The target was the twin-arginine translocation pathway signal protein from Paracoccaceae: MIAAPLALLAATGIAAAQDTGDSMDAMSMATASGMFEGRSNHVSSGGVNIVVDNDRAFVVLGEDFMLDGGPDPRVAFGNDGTYADGTILGALVSLSGKQVYAVPPTMNVEDYSDVVIWCEVAQVPLAVAMLSQ

The starting design was an 86-residue minibinder: DNDDNIPEAEMEAINRRLTEIFLRDGEEGLERAVAEATSRRVLRYFRVIGKFLKAANEAGDAESAETYEQMNIVLMGAWEKAKAAE

Computed backbone of the complex, before any changes:
């Protein structure tokens, strides 16, 4: 059945574009969560969850995520509202909606108190979500 | 336009001029000084200030870092205005 192998194609694409992480089960397995607030004269809102799956951590921006703009936005971590150098996970791919960013295995999410949307070119934060358990 | 190859002397001149304006005339003065600039020129400006901000942080110069941070918030807003108008 060639149609059954198409699930493998969906699995490879789904690994990058899977949009099922907002299910109630995935959210209930979050180890930390927070809500974004804007910084540097920007407006931001919406939630973020830290999800661990098979000892791999992910930063999951919620369906309600929104940032009003800013140049060169990057998803990163911080402490007490301050960006932690060297923690950029990737460029922010959309100003709104659900997004998933993998955390490198060399990085321990428990070392950080915040998820930060960082403007790398201007060296200022655009948004901060303080994490709680 | 190659922002990564800005000559060091040009970077220092940009930094000195914008910092002098900011220290003299504050946020509103800096905003006025770049109000007629294209978004590309303003991007060049806050990239230069961002490099000095990163260097100030690495050197532990908290006073300069705070000044550069305030300047870059203004310049980033000016860039956004210029982008919206283009």
């Amino acid at each position: 059945m060639i149609a059954a192998p198409l699930a493998l194609l969906a699995a490879t694409g789904i690994a990058a574009a899977q949009d099922t992480g907002d299910s109630m089960d995935a959210m209930s397995m979050a180890t930390a969560s927070g809500m974004f607030e804007g910084r540097s004269n920007h407006v931001s809102s919406g939630g973020v969850n830290i999800v661990v799956d098979n000892d791999r951590a992910f930063v999951v921006l919620g369906e309600d995520f929104m940032l009003d703009g800013g140049p060169d936005p990057r998803v990163a971590f911080g402490n007490d509202g301050t960006y932690a150098d060297g923690t950029i996970l990737g460029a922010l791919v959309s100003l709104s909606g659900k997004q998933v960013y993998a955390v490198p295995p060399t990085m321990n999410v428990e070392d950080y108190s915040d998820v930060v949307i960082w403007c790398e070119v201007a060296q200022v934060p655009l948004a901060v979500a303080m994490l709680s358990q | 336009d190659n922002d990564d190859n800005i000559p060091e002397a040009e970077m220092e001149a940009i930094n000195r001029r914008l910092t002098e304006i900011f220290l003299r005339d504050g946020e509103e003065g800096l905003e006025r000084a770049v109000a007629e600039a294209t978004s590309r020129r303003v991007l060049r400006y806050f990239r230069v200030i961002g490099k000095f901000l990163k260097a100030a942080n690495e050197a532990g110069d908290a006073e300069s870092a705070e000044t550069y941070e305030q300047m870059n918030i203004v310049l980033m807003g000016a860039w956004e205005k210029a982008k919206a108008a283009e």

The site combined target loop residues, including S40, H42 and P71, with helical V121 and A122 and the strand residues C119, Q123, V124 and L126. On binder helix 3, F46 lay against target P71, V121 and A122, R47 against V121, and L53 and K54 against Q123. On binder helix 4, M76 nestled among target P71, C119, V124 and L126, while I73 met S40 and W79 met P71. Binder N72 hydrogen-bonded to the backbone of target A122, and binder E80 to target H42. All structures and binding effects described here were computed, not measured at the bench. Each design made replacements in the best binder so far, called the incumbent.

Design 1 combined R47→N, M76→R and E80→L and was predicted to be strongly deleterious. It could not be placed reliably on the target. Putting charged arginine into the nonpolar surroundings of M76 was a plausible cause, although leucine also could not keep the hydrogen bond to target H42, and the effects were not separated.

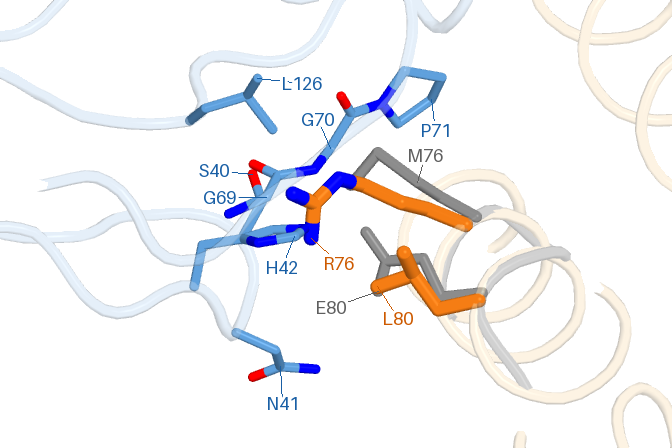
M76→R and E80→L are laid onto the earlier pose, with old side chains gray, new ones orange, and target S40, N41, H42, G69, G70, P71 and L126 blue. The close-ups each come from a single predicted structure, whose polar contacts are dashed; the text goes by what most predictions agree on, which may be fewer bonds.

Design 2 paired L53→M with I73→L, and predicted affinity was lower. Methionine kept the contact with target Q123. L73 still met target S40 and also reached V124, while binder M76 lost V124 and gained target H42. The differently branched side chain may have displaced its neighbor. The starting design remained the incumbent.

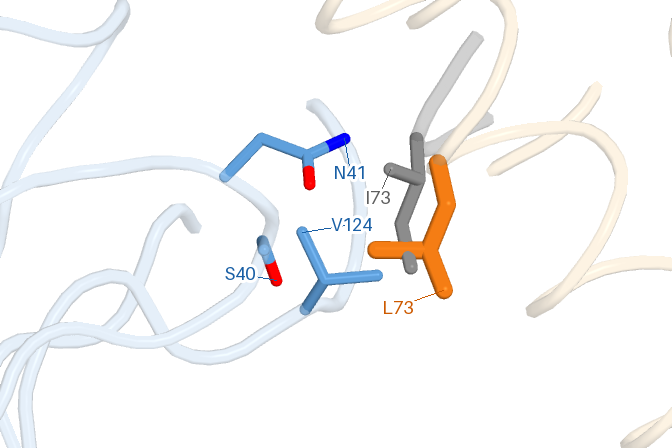
I73→L is shown beside target S40, N41 and V124.

In design 3, F46→L, L53→M and E80→A were together predicted to be highly beneficial. L46 only grazed target P71, V121 and A122, where the phenyl ring had rested. M53 stayed on target Q123, and A80 gave up the hydrogen bond to H42. However, binder L43 now reached target P71 and V121, and binder M76 reached A122. A smaller residue at 46 may have let these neighbors settle closer, but no single replacement could be credited. All three were carried forward.

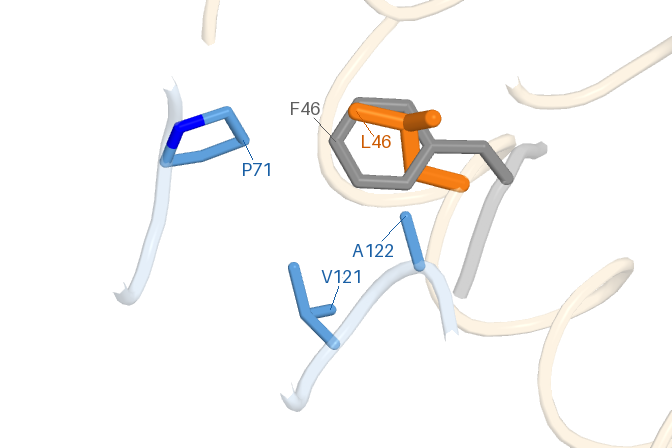
F46→L is shown against target P71, V121 and A122.

Design 4 made the single replacement A80→D, and predicted affinity was higher. Alanine had made no lasting contact, whereas aspartate hydrogen-bonded to target H42, which binder M76 now touched too. A carboxylate can accept a hydrogen bond from histidine, and aspartate offered one on a shorter arm than the original glutamate. The restored bond probably explained the gain, and this design became the incumbent.

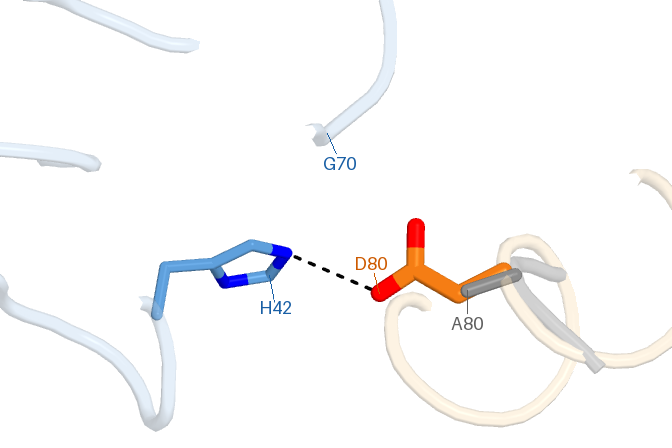
A80→D is shown near target H42 and G70.

Design 5 introduced R47→L, K54→R and D80→S, a set predicted to be very harmful. L47 kept the contact with target V121, and R54, like the lysine, only skimmed the surface around target Q123. Serine lost the bond to target H42. That was the clearest structural loss, though removing the charge at 47 could also have mattered.

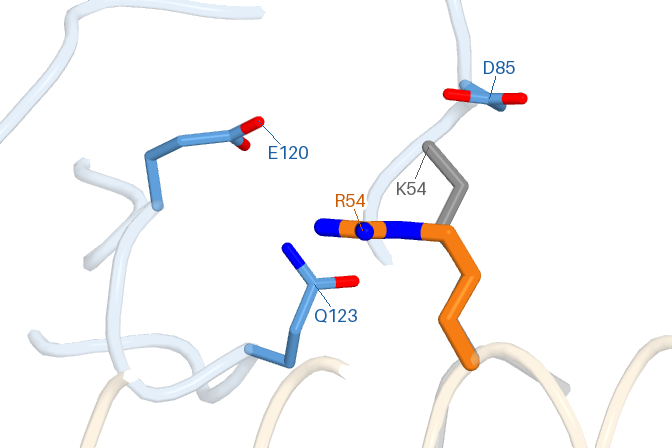
K54→R is shown with target D85, E120 and Q123.

Design 6, L46→M, was predicted to be neutral. The flexible methionine lay more firmly against target P71 and A122 than leucine had, and binder L43 regained P71. Closer packing did not by itself make a better design, and the incumbent kept L46.

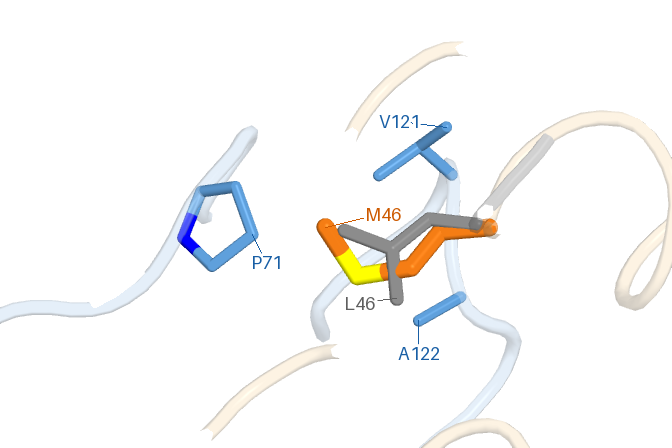
L46→M is shown facing target P71, V121 and A122.

With R47→I, G50→F and N72→F, design 7 had far lower predicted affinity. No dependable bound arrangement emerged. Binder G50 had sat just off target V121, A122 and Q123, probably leaving too little room for a ring. Phenylalanine at 72 also added bulk and could not reproduce asparagine's hydrogen bond to the target backbone.

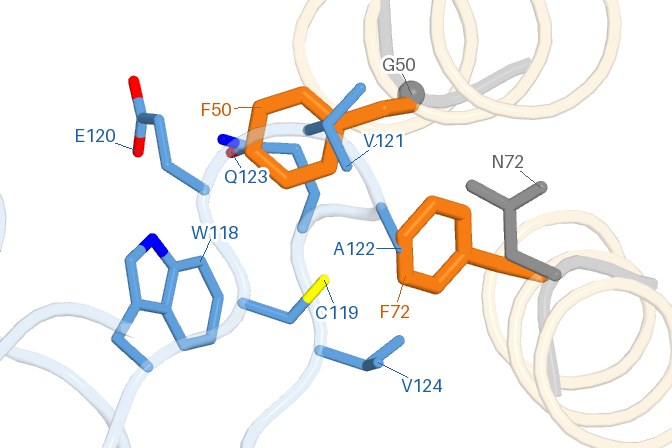
G50→F and N72→F are laid onto the earlier pose beside target W118 through V124.

Design 8 carried only E69→D, on helix 4, and was predicted to be strongly deleterious. Glutamate had brushed target V124 and P125, while aspartate, with the same charge but one less methylene, brushed only V124. So small a contact change did not explain the result. Aspartate's poorer fit to helices was one possible factor.

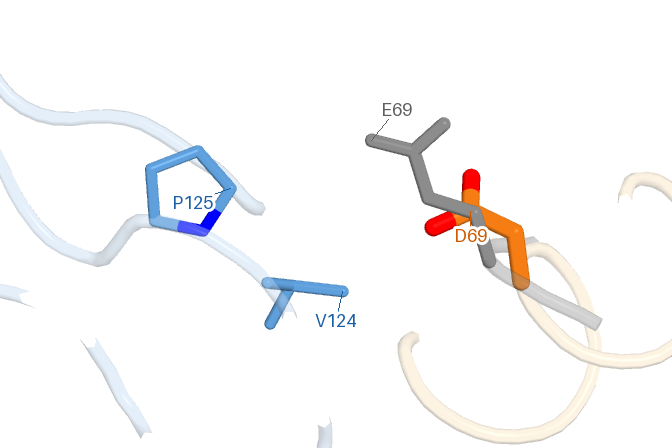
E69→D is shown next to target V124 and P125.

Design 9 joined L46→Y to E69→K, and predicted affinity was much lower. Its position on the target was too uncertain for new contacts to be read. Tyrosine may have been too large and polar for the surface around target P71 and V121, but the charge reversal at 69 could have shared the blame.

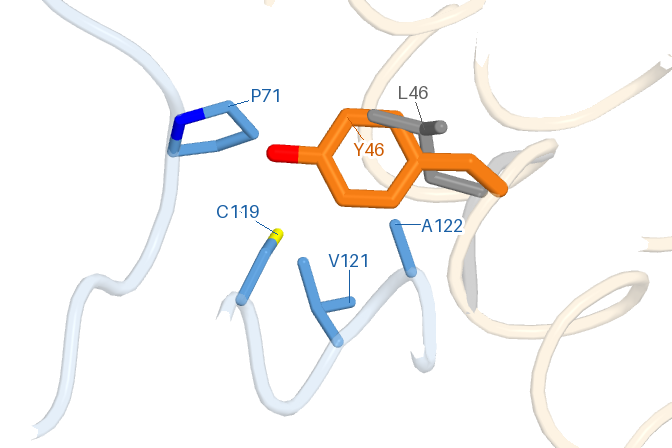
L46→Y is laid onto the earlier pose near target P71, C119, V121 and A122.

In design 10, E69→K and D80→L were predicted to be harmful. K69 made only glancing contact with target V124. L80 leaned on target H42 and G69 in place of the hydrogen bond, and binder M76 lost target V124. Nonpolar contact at 80 seemed a poor substitute for the bond, although the lysine's share was unknown.

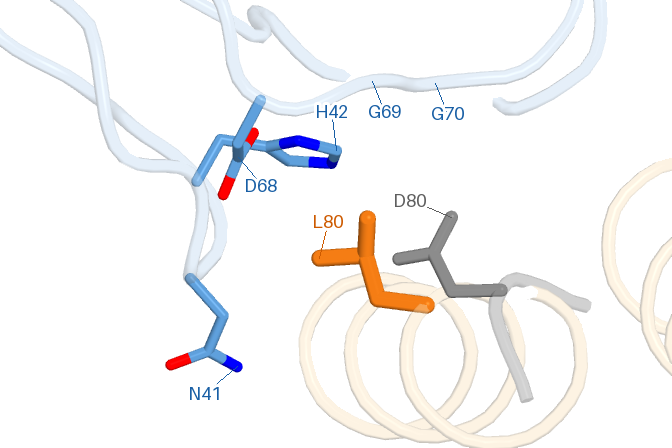
D80→L is shown among target N41, H42, D68, G69 and G70.

Design 11 tested E69→I alone, and predicted affinity was lower. Isoleucine remained at the fringe of target V124 and lost the light touch on P125, so its hydrophobic surface bought no real packing. As with aspartate, the contacts offered little explanation. Both residues favor helices less than glutamate does, which might have contributed.

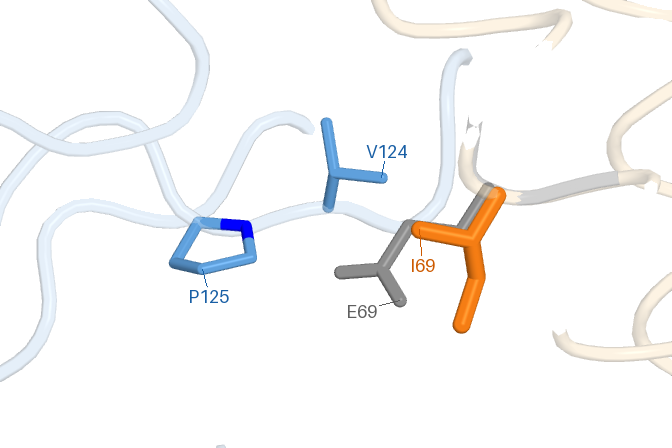
E69→I is shown alongside target V124 and P125.

Design 12 brought together M53→R, E69→R and I73→A and was predicted to be severely deleterious. R53 traded packing against target Q123 for a hydrogen bond to its backbone, and R69 hardly reached V124. The small A73 lost target S40, while binder M76 lost V124. The new bond apparently could not offset thinner packing and the altered charges.

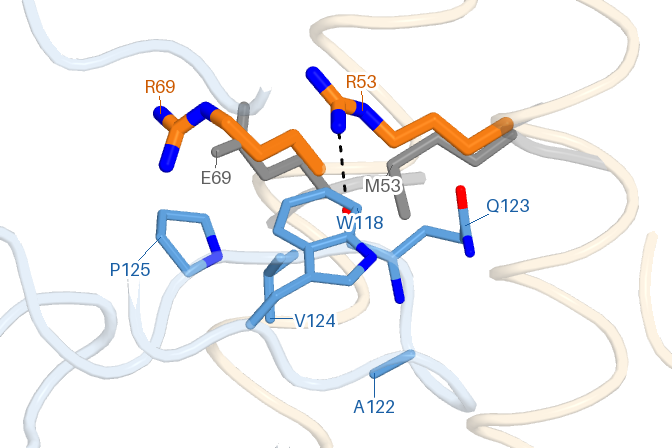
M53→R and E69→R are shown with target W118, A122, Q123, V124 and P125.

For design 13, with M53→I, E69→Q and N72→D, predicted affinity was lower. I53 stayed on target Q123, and Q69 gained a hydrogen bond to that residue's backbone and firmer contact with V124. Binder K54 also formed a salt bridge with target E120. Yet D72, though still touching target A122, no longer bonded to its backbone. Aspartate lacks asparagine's donor group, and that loss may have outweighed the gains.

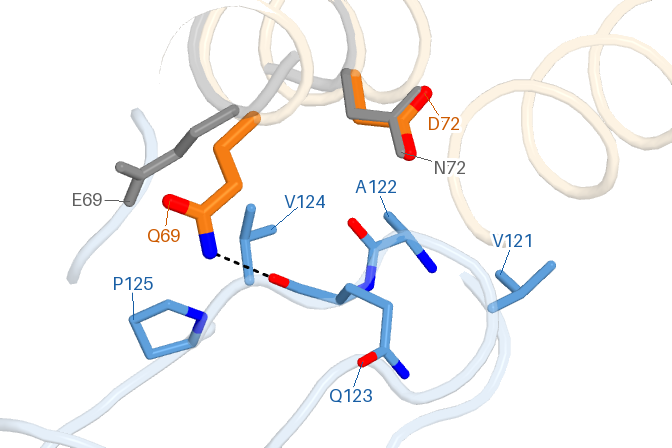
N72→D and E69→Q are shown along target V121 through P125.

Design 14 made just N72→L, which was predicted to be very harmful. Leucine, similar in size to asparagine, still rested on target A122 but could not hydrogen-bond to it, and binder I73 slipped off target S40. This isolated replacement suggested that the amide mattered beyond filling space, consistent with the designs carrying phenylalanine or aspartate there.

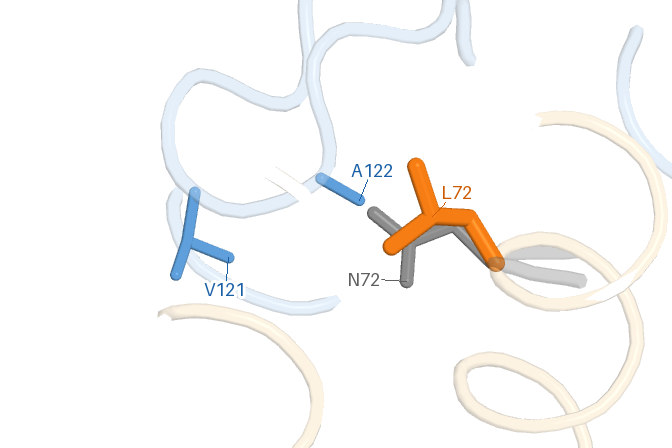
N72→L is shown beside target V121 and A122.

Design 15 applied L46→I and M53→L, a pair predicted to be helpful. Isoleucine, which branches nearer the backbone, sat snugly against target V121 and A122, which leucine had only skimmed. The restored L53 kept target Q123. Binder L43 regained target P71, binder M76 regained A122, and binder D80 added a hydrogen bond to the backbone of target G70. The fit seemed tighter across both helices, though neither replacement was tested alone. This design succeeded design 4 as the incumbent.

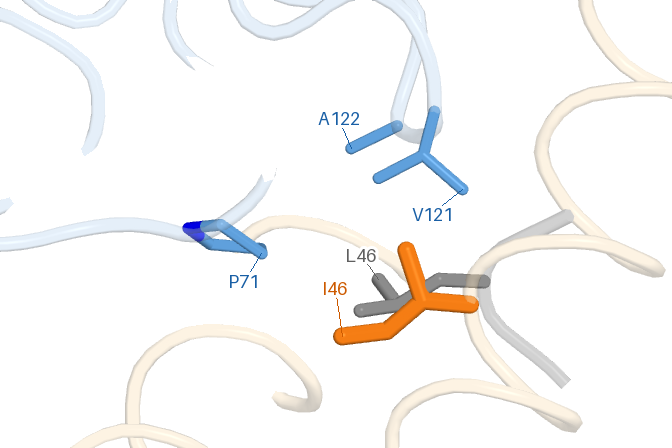
L46→I is shown against target P71, V121 and A122.

Design 16 combined I46→L, E69→L and M76→Y, and predicted affinity was far lower. No trustworthy complex was obtained. In the incumbent, M76 fitted among target H42, P71, C119, A122, V124 and L126, where a rigid tyrosine ring may have had no room. Disturbing the packing of binder I46 and E69 could also have contributed.

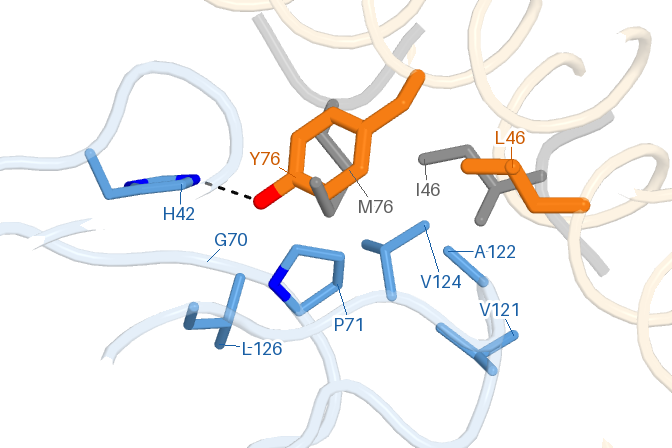
M76→Y and I46→L are laid onto the earlier pose with target H42, G70, P71, V121, A122, V124 and L126.

The best overall was design 15. It differed from the start only by F46→I and E80→D, yet its predicted affinity was much higher, and its interface was modelled with confidence.

Its sequence was: DNDDNIPEAEMEAINRRLTEIFLRDGEEGLERAVAEATSRRVLRYIRVIGKFLKAANEAGDAESAETYEQMNIVLMGAWDKAKAAE

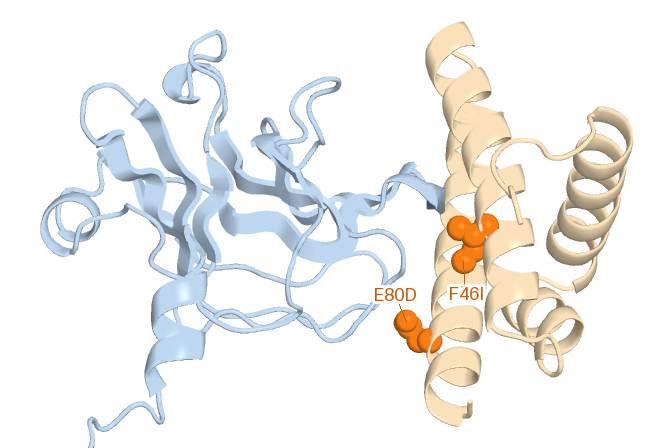
The whole final complex is shown with the target pale blue, the binder pale orange, and the side chains of F46→I and E80→D as orange spheres.

For this target, the predictions favored a nonpolar center flanked by well-placed hydrogen bonds. The center called for flexible methionine at binder position 76 and a medium aliphatic residue at 46, isoleucine in the best design, with L43 and W79 covering target P71. The hydrogen bonds called for asparagine at 72, facing the backbone of target A122, and aspartate at 80, facing target H42 and G70. Around the rim, binder R47, L53, K54 and I73 supplied packing, and E69 was worth keeping despite its modest contacts.

Single replacements argued most clearly against losing the amide at 72, exchanging the glutamate at 69, or leaving 80 without a hydrogen-bonding group. Combined replacements argued, less conclusively, against aromatic rings at 46 or 50, a very small residue at 73, and a charged or aromatic side chain at 76.